# Mutations in a minibinder modelled against the PPPDE domain of At4g17486

The surface covered by the binder lay on the PPPDE domain of the DeSI-like protein At4g17486 from Arabidopsis thaliana. It comprised a helical stretch of hydrophobic side chains and arginines, together with neighbouring strands that supplied further arginines. The 92-residue minibinder laid two helices across it.

Target sequence: TPVYLNVYDLTPVNNYLYWFGIGIFHSGIEAHNLEYCYGAHEYPTSGVYEVEPRNCPGFIFRRSVLLGTTSMSRSDFRSYMEKLSRKYHGDTYHLIAKNCNHFTEEVCLQLTGKPIPGWINRLARVGSFCNCLLPESI

Starting binder sequence: QSPRERFRRALRRLVDLLFELADLQEEAERRGVDPDAVERLFERVDRNLDELRRIQEALQEGRFDPDRDFRRLDRIFRDAREIRREARRLAA

Predicted starting complex, target first:
Amino acid sequence: TPVYLNVYDLTPVNNYLYWFGIGIFHSGIEAHNLEYCYGAHEYPTSGVYEVEPRNCPGFIFRRSVLLGTTSMSRSDFRSYMEKLSRKYHGDTYHLIAKNCNHFTEEVCLQLTGKPIPGWINRLARVGSFCNCLLPESI
Amino acid sequence: QSPRERFRRALRRLVDLLFELADLQEEAERRGVDPDAVERLFERVDRNLDELRRIQEALQEGRFDPDRDFRRLDRIFRDAREIRREARRLAA
């Protein structure tokens, strides 16, 4: 069963979001017609959430990247993600310790047995710029 | 245009290049494109990201110098344009 990394741009509809540099990318892991994303938020809930494949709300789908294949069944995949949701909780999110790259890398290795493609690491470098573009007055 | 706006635009340009180079890399074997040529373009993007990181540090630390740092950003835009031109030449 193929495992994809789905990469998104932010929508251009909110002018204030341009200042955050968040128009760079967002990503999710797709398998078995399910897609899971990890993101930080201010509430003490899981940072891992399920969306329709290639249709993450608030983002513009850019492309899908084949990461490899998994023998994990749909039910095992869902159970695995439930387990990860306890590890990748929203209130434990850290820009350095637990970010979207750590989530993506862990899932890719577990599901496919292969490391994430090298050019994806370059996208990770881009992601690290996002938090540094916030206006100091916010 | 503010320093943060121009910085963000430069970063967006480099992201778009990463996607174009990824497409070229995936097609390299089928099209007979030299994979080392594609990797050299990725390395040029890396150098521009390094420079952009240094400009980011200046912004964060209140050391942004308009004369120096806008010229650095303009250089990044020129380099990005050149990289995209070469990538499209290789894909032709």
């Amino acid at each position: 069963t193929p495992v994809y990394l789905n990469v998104y741009d932010l929508t251009p509809v909110n002018n204030y979001l341009y200042w955050f540099g968040i128009g760079i990318f967002h990503s999710g892991i797709e398998a078995h017609n399910l897609e899971y994303c990890y993101g930080a938020h201010e509430y003490p809930t899981s940072g891992v959430y399920e969306v329709e494949p290639r249709n993450c709300p608030g983002f513009i789908f850019r492309r899908s990247v084949l990461l490899g294949t998994t023998s994990m069944s749909r039910s095992d995949f869902r159970s695995y993600m439930e387990k990860l949701s306890r590890k990748y909780h929203g209130d434990t999110y850290h820009l350095i310790a637990k970010n979207c790259n750590h989530f993506t890398e862990e899932v890719c290795l577990q599901l496919t047995g292969k490391p994430i493609p090298g050019w994806i690491n370059r996208l990770a470098r881009v992601g690290s710029f996002c938090n540094c573009l916030l206006p100091e007055s916010i | 245009q503010s320093p943060r706006e121009r910085f963000r635009r430069a970063l967006r340009r480099l992201v778009d290049l990463l996607f174009e180079l990824a497409d070229l890399q995936e097609e390299a074997e089928r099209r007979g494109v030299d994979p080392d040529a594609v990797e050299r373009l990725f390395e040029r993007v890396d150098r521009n990201l390094d420079e952009l990181r240094r400009i980011q540090e200046a912004l964060q630390e209140g050391r942004f110098d308009p004369d120096r740092d806008f010229r650095r950003l303009d250089r990044i835009f020129r380099d990005a344009r050149e990289i995209r031109r070469e990538a499209r030449r290789l894909a032709a």

All structures were computed rather than measured, so every effect on binding is a prediction. Each variant was made from, and compared with, the best design up to that point, called the reference. Residues belong to the binder unless assigned to the target.

1. In the model, D23E appeared to leave the binder no better or worse at binding the target. Asp23, on the first helix, had formed a salt bridge with target Arg63. Glutamate retained the negative charge on a longer side chain, which may explain the tolerance, but the variant could not be placed reliably enough to confirm the bridge. The starting design remained the reference.

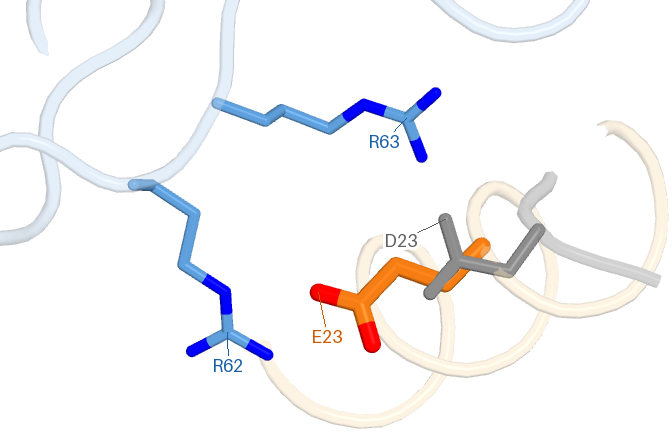
D23E beside target Arg62 and Arg63, with the old side chain in gray, the new one in orange and target residues in blue. These views use one predicted model apiece and draw its polar contacts as dashes; the description keeps to bonds found in a majority of the models.

2. A22I was predicted to leave binding essentially untouched. Ala22, on the first helix, had rested against target Trp119, whereas isoleucine met target Leu123. Arg8 gained contacts with target Tyr16 and Phe20, but Leu11 lost target Val126, and Phe19 lost target Val7 and Trp119. The larger, branched side chain seemed to redistribute contacts without net benefit, and it was not kept.

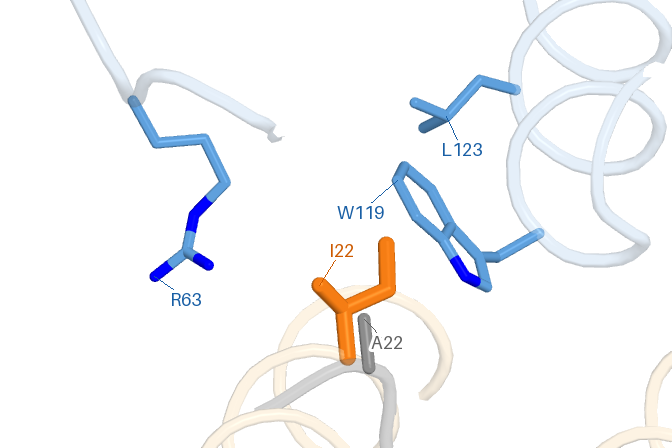
A22I with target Arg63, Trp119 and Leu123.

3. With L18W+F19E+F42W, the complex was predicted to form less readily. Leu18 had lain against target Arg122 and Leu123, Phe19 against target Val7, Arg62, Arg63, Trp119 and Leu123, and Phe42, on the second helix, against target Trp119 and Arg122. No dependable structure emerged. A carboxylate may have suited the partly hydrophobic site of Phe19 poorly, or the tryptophans may have crowded their neighbours. These effects could not be separated, and all three mutations were dropped.

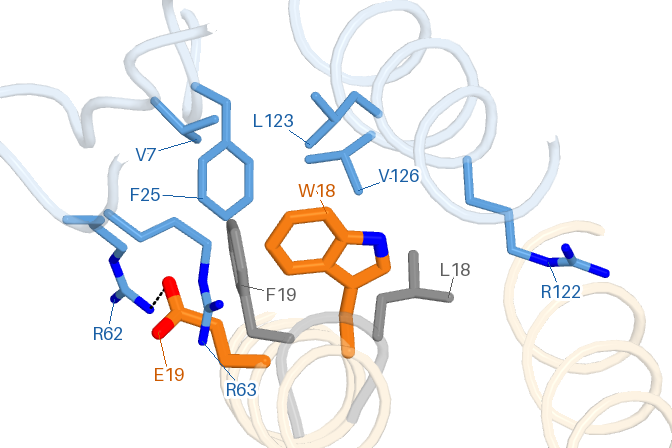
F19E and L18W among target Val7, Phe25, Arg62, Arg63, Arg122 and Leu123.

4. The modelled D46Y variant looked like a worse binder than the reference and was discarded. Asp46, on the second helix, had formed salt bridges with target Arg122 and Arg125. A neutral tyrosine could not preserve these and perhaps offered too little in exchange, although its position was too uncertain to tell.

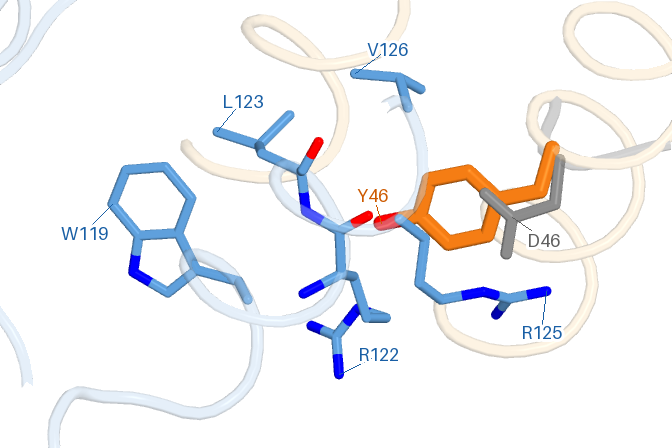
D46Y near target Trp119, Arg122 and Arg125, with the old binder laid onto the new pose.

5. The binder with R8F+D46W+R53M was expected to bind about as avidly as the reference. Position 8 exchanged a hydrogen bond to the backbone of target Tyr18 for packing against target Tyr16. Trp46 gave up the salt bridges but lay against target Trp119, Arg122 and Leu123. Met53 lost the hydrogen bond to target Ser128, kept target Phe129 and added target Val126 and Cys130. The binder shifted, and Phe7 and Leu11 parted from target Phe129. New hydrophobic packing may have offset these losses, suggesting that Asp46 was replaceable in some settings. The reference was unchanged.

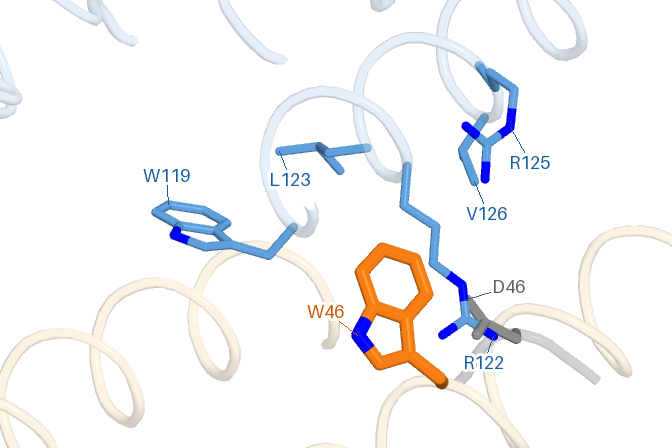
D46W with target Trp119, Arg122, Leu123 and Arg125.

6. Computed binding for R8S+F42Y was essentially unaltered. Serine was probably too short for the hydrogen bond that Arg8 had made to the backbone of target Tyr18, while tyrosine preserved an aromatic ring where Phe42 had met target Trp119 and Arg122. The new contacts could not be established, and neither mutation was carried forward.

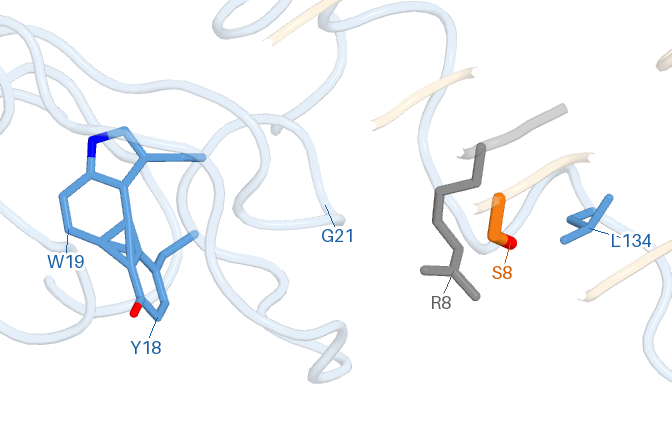
R8S near target Tyr18, Trp19, Gly21 and Leu134.

7. In the model, R4K+R8A+F42K appeared to leave the binder worse at binding the target. Lys4 retained the charge that had paired with target Glu136, Ala8 removed a hydrogen-bonding side chain, and Lys42 put a positive charge where a ring had adjoined target Arg122. Since variant 6 had tolerated the loss of Arg8, F42K was a plausible cause, but it was not tested alone and the binding geometry was unresolved. The set was rejected.

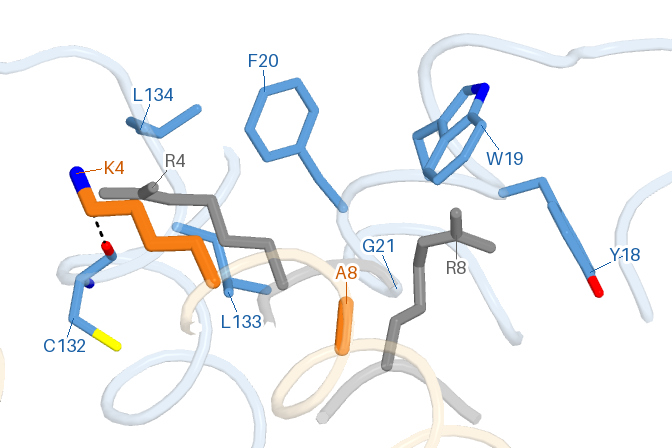
R8A and R4K near target Tyr18, Trp19, Phe20, Cys132 and Leu133.

8. L11M+F42L was predicted to compromise binding and was not retained. Leu11, on the first helix, had occupied a hydrophobic patch formed by target Val126, Phe129 and Leu133, and Phe42 had presented a flat ring to target Trp119 and Arg122. Both replacements were also hydrophobic, so shape probably mattered at one or both sites, though there was no trustworthy structure to show which.

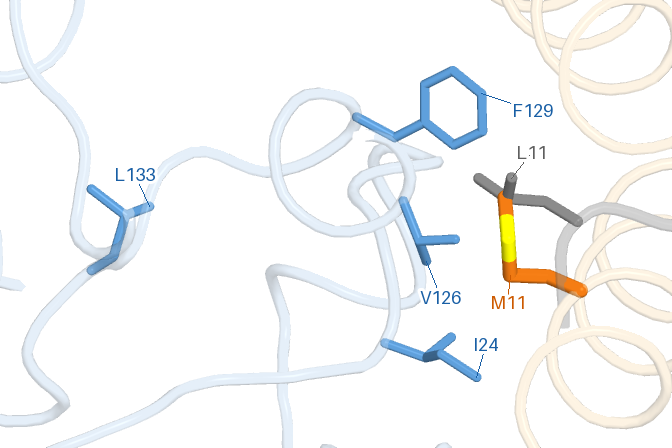
L11M with target Ile24, Val126, Phe129 and Leu133.

9. With V15A+A22G+Q60M, the complex was predicted to form more readily. Ala15, on the first helix, kept the contact of valine with target Val126 and added target Ile24. Gly22 only grazed target Trp119, against which alanine had packed, and Met60, on the second helix, met target Cys132 as glutamine had. Smaller side chains may have let the first helix settle closer, but no single mutation could be credited. This variant became the reference.

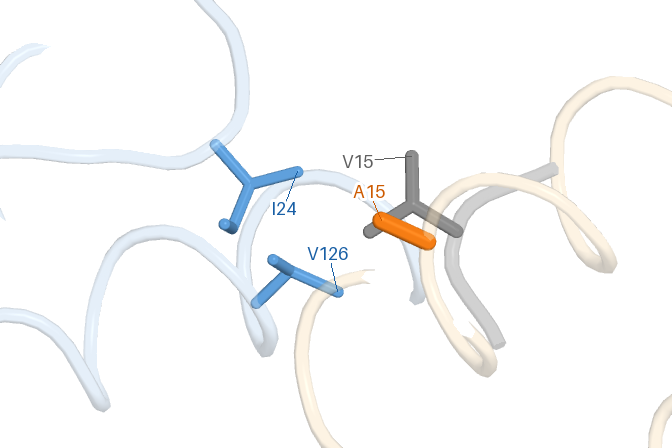
V15A beside target Ile24 and Val126.

10. The modelled F19W variant looked like a better binder than the reference. Tryptophan preserved the contacts of Phe19 with target Val7, Arg62 and Leu123 and extended to target Tyr8 and Asp9. Further along the first helix, Glu26 gained packing against target Arg63 and Val65 and a hydrogen bond to target Trp119. The larger indole probably filled the space between the target's strands and helix more completely. F19W was carried forward.

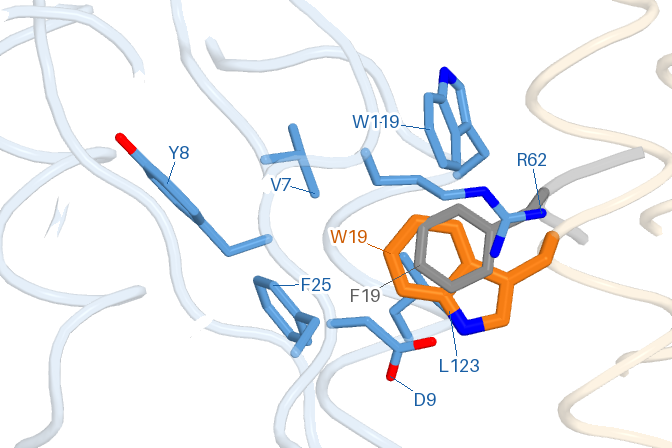
F19W among target Val7, Tyr8, Asp9, Arg62, Trp119 and Leu123.

11. The binder with F7Y+M60F was expected to bind slightly more avidly than the reference. Phe7, early in the first helix, had leaned on target Phe129; Tyr7 formed a hydrogen bond to that residue's backbone and lay against target Leu133. Phe60, like Met60 in the reference, scarcely reached target Cys132, while binder Trp19 gained contact with target Trp119. The added hydroxyl offered a possible explanation for the small gain, though its effect was not isolated. Both mutations entered the reference.

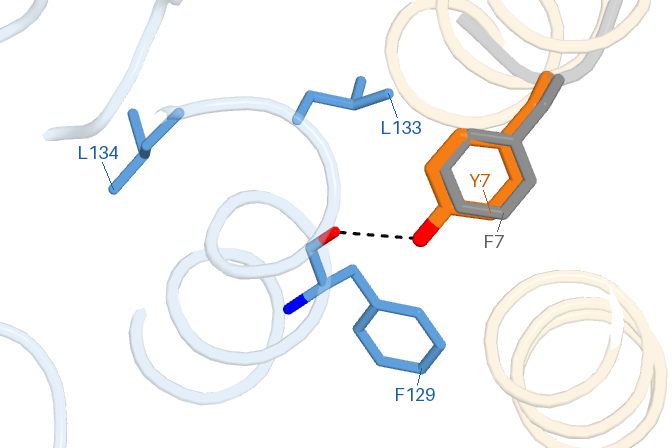
F7Y with target Phe129, Leu133 and Leu134.

12. Computed binding for F60Q was about the same as for the reference. Phenylalanine had only brushed target Cys132, and glutamine was similarly marginal at target Asn131 and Cys132. Arg4 gained hydrogen bonds to the backbone of target Cys132 and Ser137, while Trp19 lost target Phe25 and Asp50 lost its salt bridge to target Arg125. Position 60 seemed to contribute little from the edge of the interface, and Phe60 stayed.

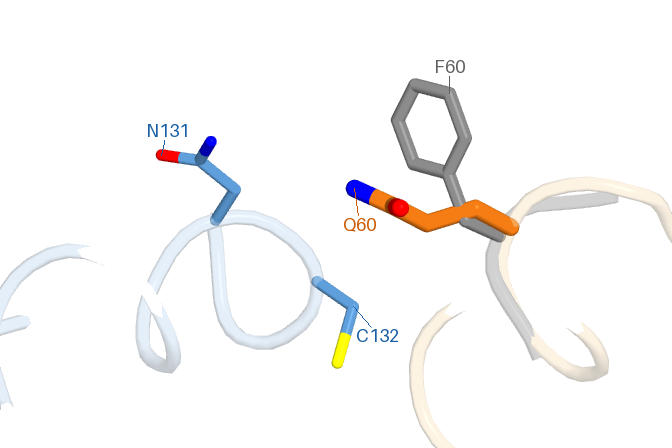
F60Q beside target Asn131 and Cys132.

13. In the model, L11V+L18W appeared to leave the binder far worse at binding the target. Valine shortened the side chain that had reached target Val126 and Phe129, and tryptophan enlarged the one lying against target Arg122 and Leu123. A gap at the first site or crowding at the second could account for the loss, but the binder could not be positioned with confidence. Both leucines were retained.

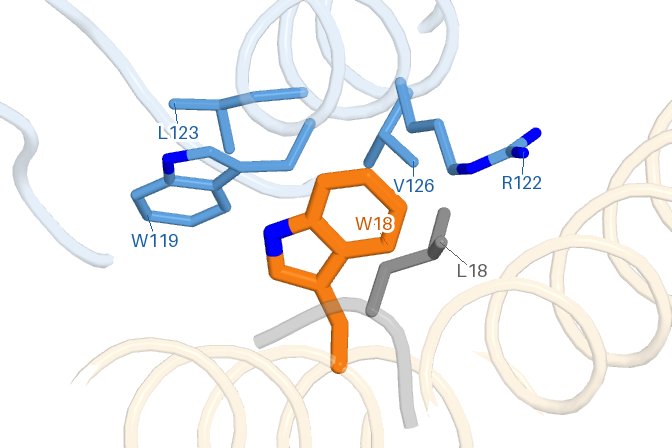
L18W near target Trp119, Arg122, Leu123 and Val126.

14. L11W+W19G+D23E was predicted to compromise binding severely and was rejected. Gly19 removed the ring that had contacted target Val7, Phe25, Arg62, Trp119 and Leu123, and Trp11 added bulk where leucine had met target Val126 and Phe129. Glu23 conserved the charge paired with target Arg62 and Arg63 and had been neutral in variant 1. The other two mutations were thus likelier causes, although the modelled arrangement was unreliable.

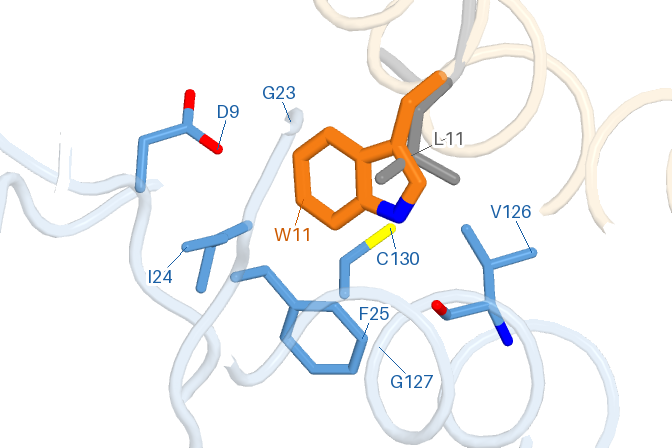
L11W near target Ile24, Phe25, Val126 and Cys130, with the old binder laid onto the new pose.

15. With W19F, the complex was predicted to form far less readily. Phenylalanine still touched target Val7, Arg62, Trp119 and Leu123, but exchanged target Phe25 for target Leu10. Glu26 lost its packing against target Arg63, Val65 and Trp119, and new contacts from Arg4 and Tyr7 around target Cys132 evidently did not compensate. Together with variant 10, this suggested that tryptophan both filled its own site and helped seat Glu26. Trp19 was kept.

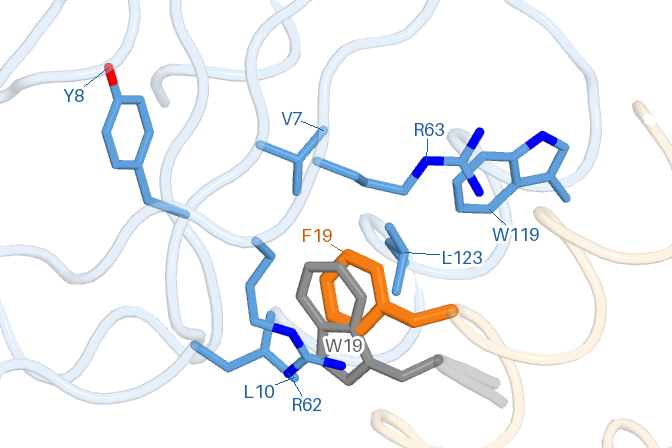
W19F among target Val7, Leu10, Arg62, Trp119 and Leu123.

16. The modelled G22A+F60Q variant looked like a worse binder than the reference and was not adopted. Ala22 and Gln60 made fuller contact than their predecessors with target Trp119 and Cys132, respectively. However, binder Trp19 lost target Phe25, and Glu26 lost target Arg63 and Val65. Because F60Q alone had been neutral, G22A was the probable cause, its methyl group perhaps holding the helix away from the target. Isoleucine had been no worse than alanine in variant 2, so the advantage may have required having no side chain here, or depended on the later mutations.

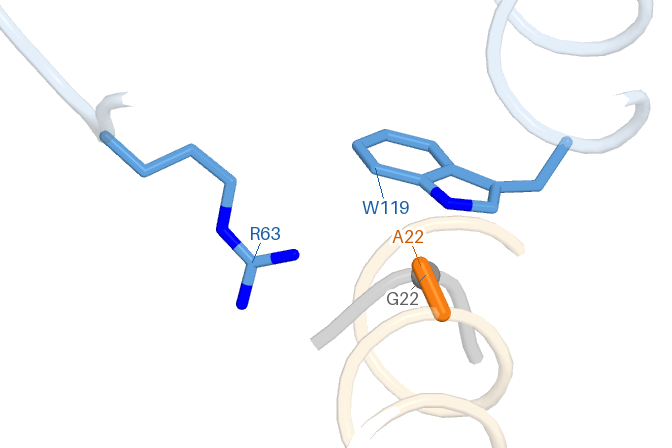
G22A beside target Arg63 and Trp119.

17. The binder with W19F+R53F+Q56A was expected to bind far less avidly than the reference. Phe19 lost target Trp119 but gained packing and a backbone hydrogen bond with target Arg63. Phe53 stayed against target Phe129 and removed a positive charge near target Arg125, but gave up the hydrogen bond to target Ser128. Gln56 had packed against target Cys132, whereas alanine only skimmed target Leu133. The binder moved, separating Leu11 from target Phe129 and Glu26 from target Arg63 and Val65. W19F alone had caused a large predicted loss, so the roles of the other mutations remained unclear. None was kept.

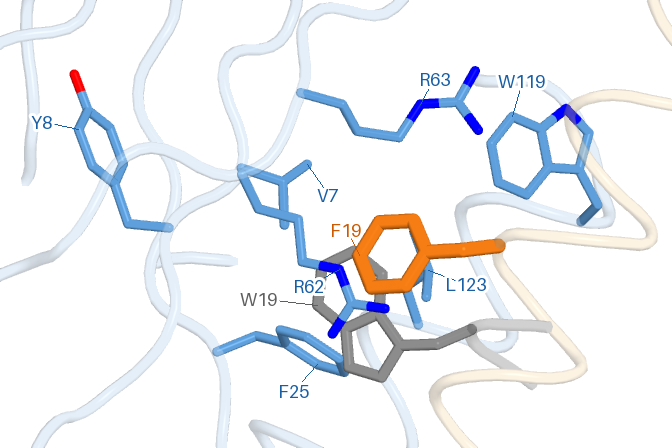
W19F with target Val7, Phe25, Arg62, Arg63, Trp119 and Leu123.

The best design overall was variant 11, which differed from the start by F7Y+V15A+F19W+A22G+Q60F. Its predicted binding was far better than that of the starting design, and its interface was modelled with moderate confidence.

Final binder sequence: QSPRERYRRALRRLADLLWELGDLQEEAERRGVDPDAVERLFERVDRNLDELRRIQEALFEGRFDPDRDFRRLDRIFRDAREIRREARRLAA

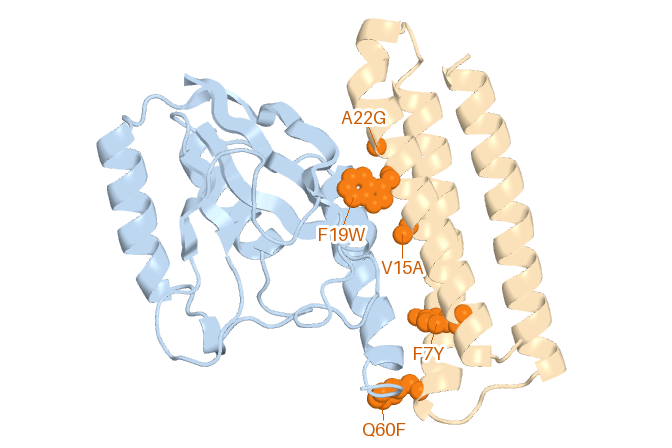
The whole final complex, with the target in pale blue, the binder in pale orange and the side chains that differ from the start as orange spheres.

Against this target, the predictions most clearly favored tryptophan at binder position 19, lodged among target Val7, Phe25, Arg62, Trp119 and Leu123, with Glu26 packed nearby. They also favored glycine at 22 and, less certainly, alanine at 15 and a hydrogen-bonding tyrosine at 7. Leucines at 11 and 18 and an aromatic ring such as phenylalanine at 42 covered the target's helical stretch, although these positions were only varied in combinations. Around this core, Asp23, Glu39, Asp46 and Asp50 paired with target arginines, while position 60 accepted either a polar or a hydrophobic side chain. The predictions argued against a smaller residue at 19, replacement of either leucine, loss of the ring at 42, and a lone exchange of Asp46 for tyrosine.